# Side-chain swaps in an antibody Fv against a ferredoxin-type protein

The target was a 4Fe-4S ferredoxin-type domain-containing protein from Bacteroidota.

Target sequence: MVRSDLKKSYNQKQIFSDNTNKNVFPEINYSICKVCGICVKACTVGAITLLNKKVVINKEKCTKCSNCVEACPKNAIILN

Starting Fv, numbered sequentially along each chain: VH: EVQLLESGGGVVQPGGSLRLSCAASGFLLRGRMINWVRQAPGRGLEWVSAIYGRGGTTYYADSVKGRFTISRDNSKNTLYLQMNSLRAEDTAVYYCAKYLKRSYSSGENYSVIYWGQGTLVTVSS VL: DIVMTQSPLSLPVTPGEPASISCRSSQSLLEGYESDILDWYLQKPGQSPQLLIYLNDDRASGVPDRFSGSGSGTDFTLKISRVEAEDVGVYYCMQNFDDLRTFGQGTRLEIK

Structure prediction before any mutation:
Amino acid sequence: MVRSDLKKSYNQKQIFSDNTNKNVFPEINYSICKVCGICVKACTVGAITLLNKKVVINKEKCTKCSNCVEACPKNAIILN
Amino acid sequence: EVQLLESGGGVVQPGGSLRLSCAASGFLLRGRMINWVRQAPGRGLEWVSAIYGRGGTTYYADSVKGRFTISRDNSKNTLYLQMNSLRAEDTAVYYCAKYLKRSYSSGENYSVIYWGQGTLVTVSS
Amino acid sequence: DIVMTQSPLSLPVTPGEPASISCRSSQSLLEGYESDILDWYLQKPGQSPQLLIYLNDDRASGVPDRFSGSGSGTDFTLKISRVEAEDVGVYYCMQNFDDLRTFGQGTRLEIK
Repeated sequence: MVRSDLKKSYNQKQIFSDNTNKNVFPEINYSICKVCGICVKACTVGAITLLNKKVVINKEKCTKCSNCVEACPKNAIILN
Repeated sequence: EVQLLESGGGVVQPGGSLRLSCAASGFLLRGRMINWVRQAPGRGLEWVSAIYGRGGTTYYADSVKGRFTISRDNSKNTLYLQMNSLRAEDTAVYYCAKYLKRSYSSGENYSVIYWGQGTLVTVSS
Repeated sequence: DIVMTQSPLSLPVTPGEPASISCRSSQSLLEGYESDILDWYLQKPGQSPQLLIYLNDDRASGVPDRFSGSGSGTDFTLKISRVEAEDVGVYYCMQNFDDLRTFGQGTRLEIK
């Protein structure tokens, strides 16, 4: 059974306005990021790299596909 | 409530084809990562395929590559697995599974995997 | 493919005692990052699998703190500090490091 707080987050209105459908650049919340590298591997255009123990997004290469947002298990990558 | 409901399983001869469906409710499939995972009778779990992102990037296990095709229809909020050239070793219960995650302002990071009930595919002559 | 190897495959445990399940990957799940991309699942009898641990040591929501994950690189351990009757089932580790996901073969935990 889905937990009650997950149901609160996924009501019909919230589901239809899911951020993964937006065409904007992703941003990394470094206070939440666990530096696991999943987003680097999820990025099919090589726009995300590890630099000095931080994952960084090259906005010139980014196609705004949102693969990294969906892949991040900590929800550290958001669409503004 | 979030629900995944698989269908389309059945008995088929080797070399045959089936299309499995996974109807999602309580969330939109568009842009989301969702997986097919199978479990042969009396055996462990085996990941089969995934689709995610707005561009619908797809991935397949080597054991099914070239024979299976994952796709989704966003207007029907439904995931599909087209299975061609079926073999006896493809006999399994097939699940669709969605990794659900949510962060709250309290700093809580919420993760759960939502699985369907499964649909049985039997490949036998 | 990254091969995940679990041991033991069968684990009889007395209620109230600790349990430990090992998982080894055929290659490092870290590669210069800071968190291993290793998940643990429990499949209780007659149920679909449920997530216990992700990123090696983060508990999924609702999972009791008697479950913990540890290890790094290629060697990982799931520990249950005190086994309870509801912990019966098959435990799987899974790597989510590359584009292809792979499960270990499973560890059946039983009450003896």

None of these binders was made or assayed, and all structures and binding effects are predictions.

## Trial 1

Heavy p.Tyr52His was combined with light p.Asp57Leu and p.Asp58Asn. Heavy Tyr52, in CDR-H2, had rested against target Ala42 and Asn67. In CDR-L2, both aspartates had formed salt bridges with target Lys34, and light Asp58 also with target Lys74.

Predicted binding was greatly reduced, so the starting design remained the baseline. No reliable complex emerged. Removing negative charge beside the lysines was a plausible cause, though inseparable from the tyrosine swap.

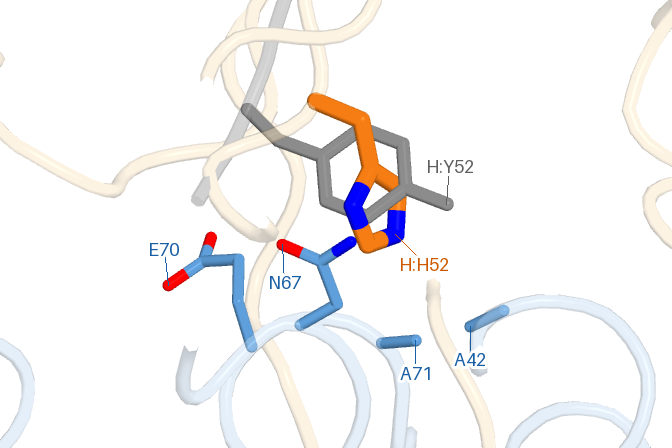
Heavy p.Tyr52His laid onto the baseline pose, with the old side chain gray, the new one orange, and target Ala42, Asn67, Glu70 and Ala71 blue. Each close-up shows one of several predicted models, with close polar atoms joined by dashes; a bond that most other predictions lack is treated as absent in the text.

## Trial 2

Heavy p.Tyr99Arg replaced a CDR-H3 ring that had leaned on target Pro73.

Predicted affinity increased, and this variant became the baseline. Arginine kept the proline contact, while the pose shifted and the backbone of heavy Gly53 gained a hydrogen bond to target Asn67. A flexible side chain may have let the Fv settle better, but the local contact did not explain the gain.

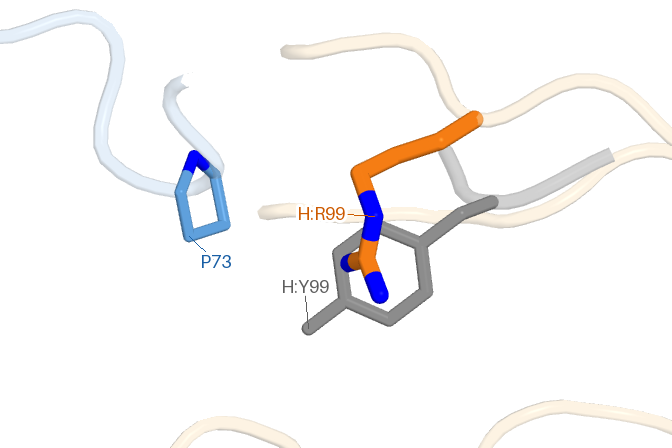
Heavy p.Tyr99Arg beside target Pro73.

## Trial 3

Heavy p.Arg102Gln accompanied light p.Leu55Trp and p.Asp58Gln. Heavy Arg102, in CDR-H3, had lacked a consistent partner. In CDR-L2, Leu55 had nestled among target Lys34, Cys36, Pro73 and Lys74, and Asp58 had paired with both lysines.

The variant badly underperformed the baseline in silico and could not be placed with confidence. Tryptophan may have crowded the leucine's site, and glutamine could not supply the charge, but no swap was isolated.

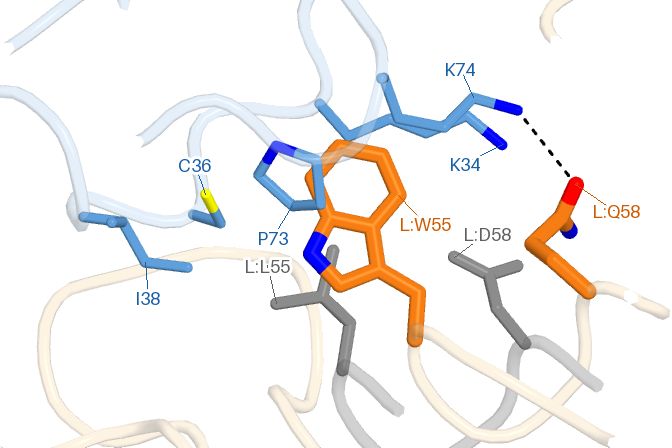
Light p.Leu55Trp and p.Asp58Gln with target Lys34, Cys36, Ile38, Pro73 and Lys74.

## Trial 4

Heavy p.Leu100Ser put a small polar residue in CDR-H3, where leucine had touched target Phe16.

Predicted binding was essentially unchanged, and the baseline stood. Serine found no lasting partner, and the bond from heavy Gly53 to target Asn67 disappeared. Neither lost contact seemed to matter much.

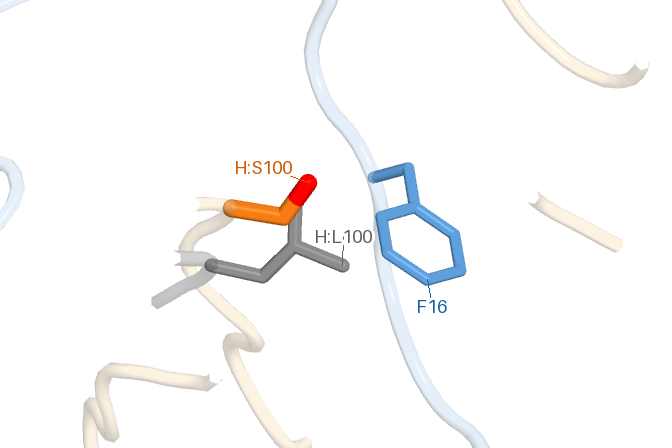
Heavy p.Leu100Ser near target Phe16.

## Trial 5

Light p.Ser35Pro altered CDR-L1, where serine had hydrogen-bonded to the backbone of target Lys34 and lain against Lys34 and Cys36.

The swap was predicted to be very harmful and was dropped. Proline touched only target Lys34. Light Tyr33 lost target Cys36, Gly37 and Val40, and gains elsewhere, including a salt bridge from light Glu31 to target Lys41, did not compensate. Proline cannot donate a hydrogen bond, and its rigid ring probably distorted the loop.

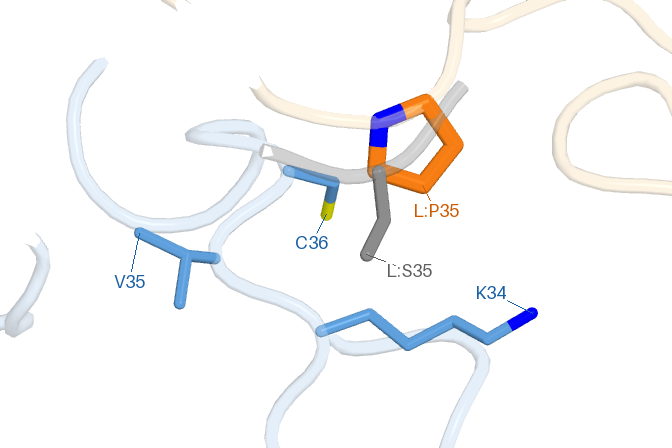
Light p.Ser35Pro with target Lys34, Val35 and Cys36.

## Trial 6

Heavy p.Gly31Arg added a side chain in CDR-H1, where glycine had only grazed target Glu70.

This design outperformed the baseline in silico and replaced it. In a shifted pose, heavy Arg31 took over the Glu70 salt bridge from heavy Arg32. Heavy Tyr52 traded target Ala42 for Glu70, and heavy Gly53 lost its bond to target Asn67. Since the bridge merely changed hands, the benefit may have come from the new pose or from replacing a flexible glycine.

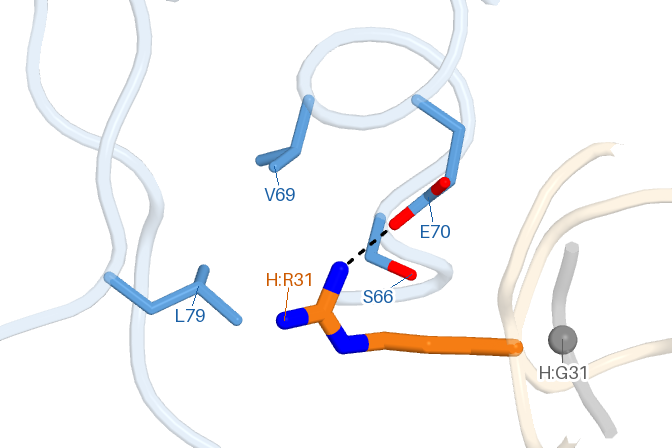
Heavy p.Gly31Arg with target Ser66, Val69, Glu70 and Leu79.

## Trial 7

Heavy p.Leu100Ser was repeated on the new baseline, where the leucine had no persistent target contact.

It was predicted to be harmless but was not kept. Serine also stayed unengaged, while heavy Arg32 regained its bridge to target Glu70. This side chain apparently contributed little.

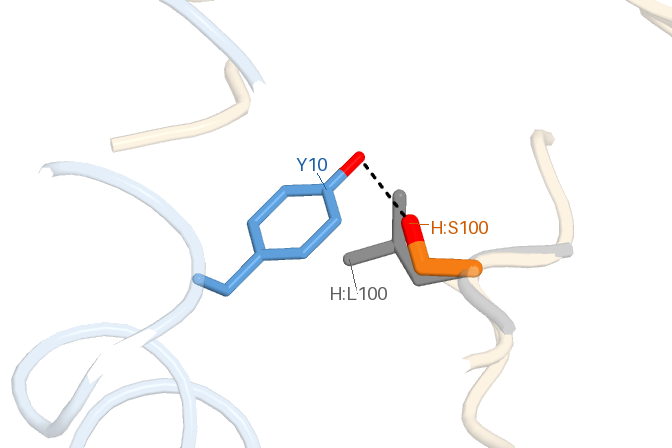
Heavy p.Leu100Ser near target Tyr10, with the old binder laid onto the new pose.

## Trial 8

Heavy p.Ser103Thr added a methyl group in CDR-H3. Serine had touched target Ile32 and hydrogen-bonded to the backbone of target Asn75.

Predicted affinity hardly moved, leaving the baseline in place. Threonine lost Ile32 but still bonded to Asn75, and heavy Tyr52 recovered target Ala42. Retaining a hydroxyl probably made the swap tolerable.

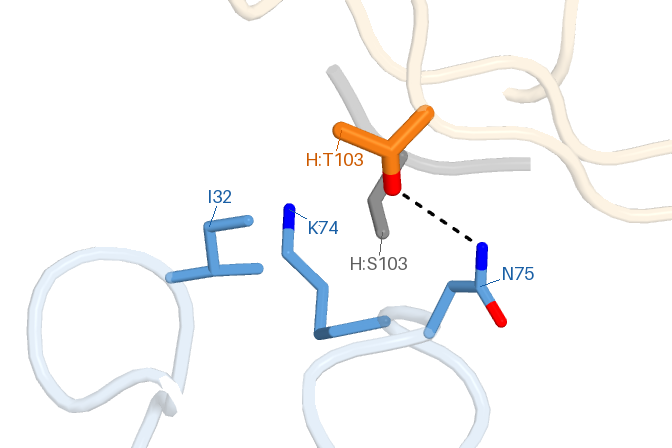
Heavy p.Ser103Thr with target Ile32, Lys74 and Asn75, the old binder overlaid on the new pose.

## Trial 9

Light p.Leu55Phe, p.Asp58Tyr and p.Phe97Leu came together. Light Leu55 had contacted target Lys34, Cys36, Pro73 and Lys74, and light Asp58 had bridged those lysines. Phe97, in CDR-L3, had lain along target Lys41.

The combination was expected to hurt binding and was set aside. Light Phe55 kept the leucine's partners, but Tyr58 only touched target Lys74, and Leu97 scarcely reached target Lys41. Light Asp57 also lost its bridge to target Lys34. Lost charge pairing in CDR-L2 may have outweighed a new bridge from light Glu31 to target Lys41, though any of the swaps could have contributed.

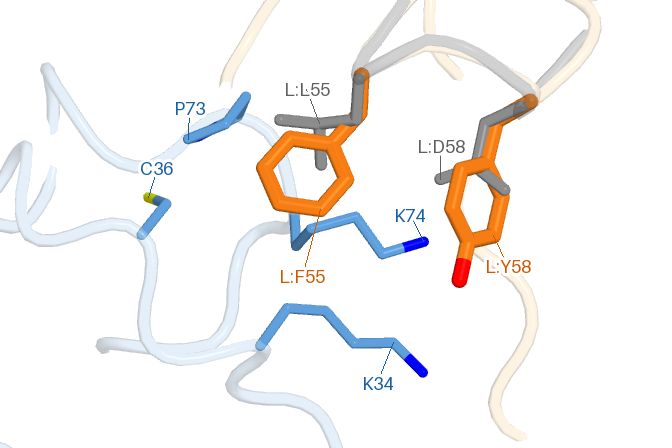
Light p.Leu55Phe and p.Asp58Tyr with target Lys34, Cys36, Pro73 and Lys74, the old binder overlaid on the new pose.

## Trial 10

Light p.Tyr33Ile exchanged a CDR-L1 ring that had spread across target Val35, Cys36, Gly37, Val40 and Leu50.

Predicted affinity decreased, so tyrosine stayed. Isoleucine reached only Cys36, although the heavy chain picked up contacts elsewhere. A shorter, branched side chain probably could not cover this broad nonpolar patch.

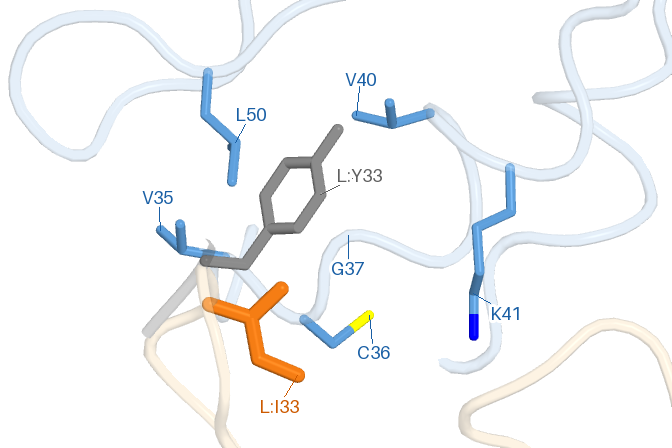
Light p.Tyr33Ile with target Val35, Cys36, Gly37, Val40, Lys41 and Leu50.

## Trial 11

Light p.Leu55Arg was joined by light p.Asn96Gly and p.Phe97Leu in CDR-L3. The leucine had sat among target Lys34, Cys36, Pro73 and Lys74, the asparagine had brushed target Ile38, and the phenylalanine had met target Lys41.

Predicted binding was sharply reduced, and the baseline held. No dependable pose was found. Arginine between lysines would plausibly be repelled, but the CDR-L3 swaps may have shared the blame.

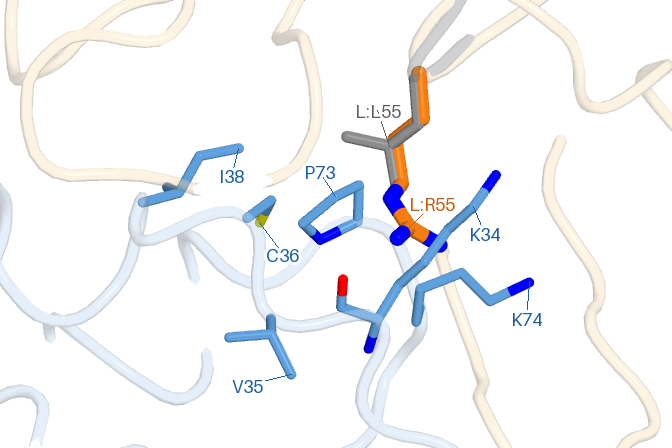
Light p.Leu55Arg laid onto the baseline pose, near target Lys34, Cys36, Pro73 and Lys74.

## Trial 12

Heavy p.Arg31Asn replaced the CDR-H1 arginine that had paired with target Glu70.

The variant performed about like the baseline in silico, and arginine was retained. Asparagine hydrogen-bonded to the backbone of target Thr20. Heavy Arg54, Ser103 and Ser105 gained bonds to the target backbone at Asn21, Ile15 and Lys13, respectively. Either these compensated, or positive charge at this position mattered little.

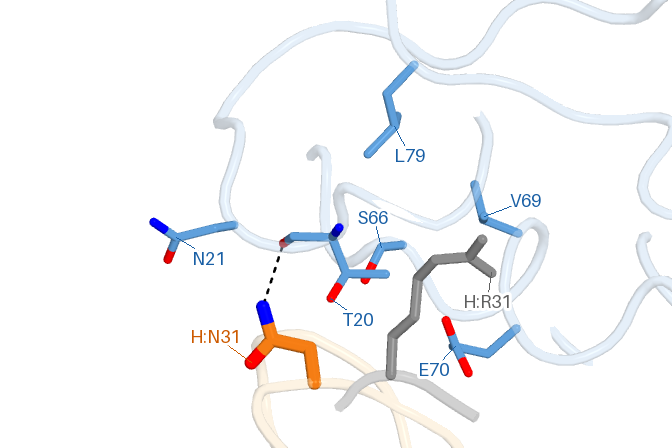
Heavy p.Arg31Asn with target Thr20, Asn21, Ser66, Val69, Glu70 and Leu79.

## Trial 13

Light p.Asp99Gly removed a CDR-L3 carboxylate that had made only glancing contact with target Lys41.

The swap was expected neither to help nor to hurt and was not adopted. Glycine skimmed target Ile38, and the backbone of light Phe97 gained a hydrogen bond to target Lys41. The aspartate had apparently offered little.

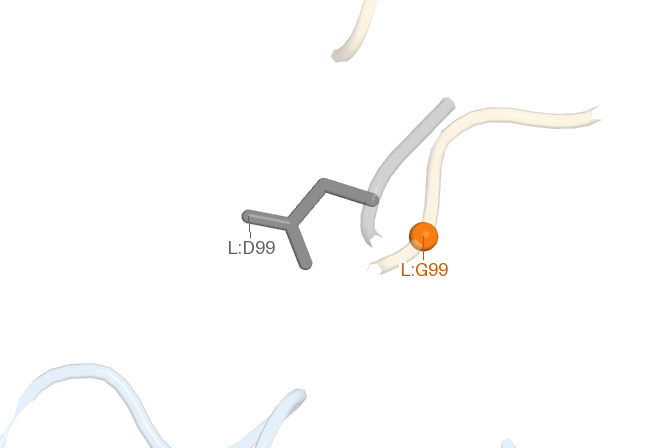
Light p.Asp99Gly, with the old binder laid onto the new pose and no target residue near enough to draw.

## Trial 14

Heavy p.Met33Ala and p.Leu100Ser were combined with light p.Asp99Leu. Heavy Met33, in CDR-H1, had touched target Glu70 and Ala71, with its backbone hydrogen-bonded to Glu70. Heavy Leu100 had lacked a stable partner, and light Asp99 had just reached target Lys41.

Predicted binding was improved, and all three swaps entered the baseline. Light Leu99 settled against target Ile38 and Ala42, while heavy Ala33 kept the Glu70 contacts. As the pose shifted, the Glu70 salt bridge returned from heavy Arg31 to Arg32, heavy Arg99 bonded to the Glu70 backbone, and heavy Tyr52 met target Ala71. Heavy Lys101 lost its bond to target Val69.

The serine swap had been neutral alone, so the gain more likely came from leucine's nonpolar packing, room freed by alanine, or both.

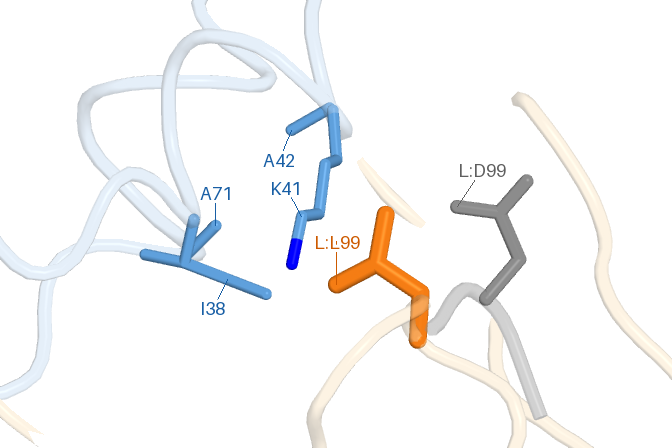
Light p.Asp99Leu with target Ile38, Lys41, Ala42 and Ala71.

## Trial 15

Heavy p.Arg54Asn and p.Ser111Lys came with light p.Leu99Gly. Arg54, in CDR-H2, had hydrogen-bonded to target Asn23 and, backbone to backbone, to target Cys65. Ser111, in CDR-H3, had bonded to the backbone of target Pro73. Light Leu99 had covered target Ile38 and Ala42.

The variant underperformed in silico and was discarded. In a shifted pose, heavy Asn54 kept target Cys65 but exchanged Asn23 for the Lys64 backbone. Heavy Lys111 sat beside target Lys74, light Gly99 had no regular contact, and heavy Arg99 lost its hydrogen bonds as its neighbors gained some. Charge repulsion and lost packing were both plausible causes.

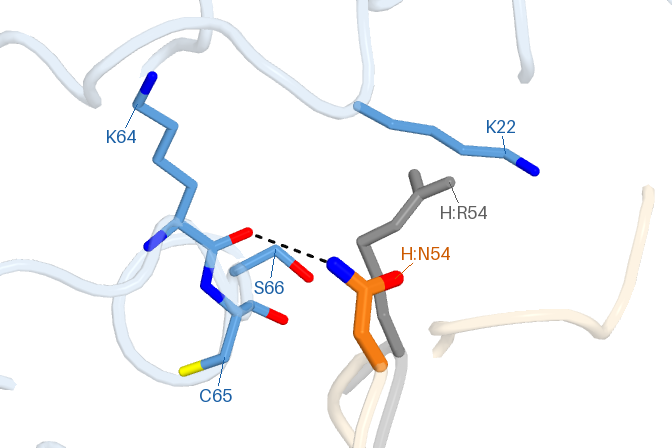
Heavy p.Arg54Asn with target Lys22, Lys64, Cys65 and Ser66, the old binder overlaid on the new pose.

## Final design

The best design came from trial 14 and far outperformed the start in silico, with a confidently modelled interface. It carried heavy p.Gly31Arg, p.Met33Ala, p.Tyr99Arg and p.Leu100Ser, plus light p.Asp99Leu.

Final sequence: VH: EVQLLESGGGVVQPGGSLRLSCAASGFLLRRRAINWVRQAPGRGLEWVSAIYGRGGTTYYADSVKGRFTISRDNSKNTLYLQMNSLRAEDTAVYYCAKRSKRSYSSGENYSVIYWGQGTLVTVSS VL: DIVMTQSPLSLPVTPGEPASISCRSSQSLLEGYESDILDWYLQKPGQSPQLLIYLNDDRASGVPDRFSGSGSGTDFTLKISRVEAEDVGVYYCMQNFDLLRTFGQGTRLEIK

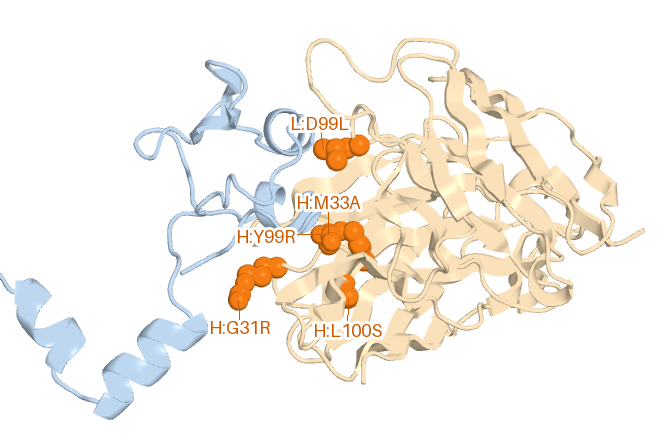
The final complex, with the target pale blue, the binder pale orange, and side chains differing from the start as orange spheres.

## What the predictions favored

On the heavy chain, the predictions favored positive charge and hydrogen-bond donors facing target Glu70 through Asn75. Heavy Arg32 supplied the salt bridge, heavy Ala33 bonded through its backbone, and heavy Arg99 reached the target backbone and Asn75. Heavy positions 31, 100 and 103 tolerated small polar replacements.

On the light chain, they favored an aromatic ring at 33 over the target's Val35, Val40 and Leu50 patch, with a small hydrogen-bond donor at light 35. Combined swaps gave less direct support for light Leu99 against target Ile38 and Ala42, light Leu55 against target Cys36 and Pro73, and acidic light residues 57 and 58 near target Lys34 and Lys74.

The predictions argued against proline at light 35 and isoleucine at light 33. More tentatively, they disfavored neutralizing those CDR-L2 aspartates, enlarging light 55, or placing positive charge beside target Lys34 and Lys74.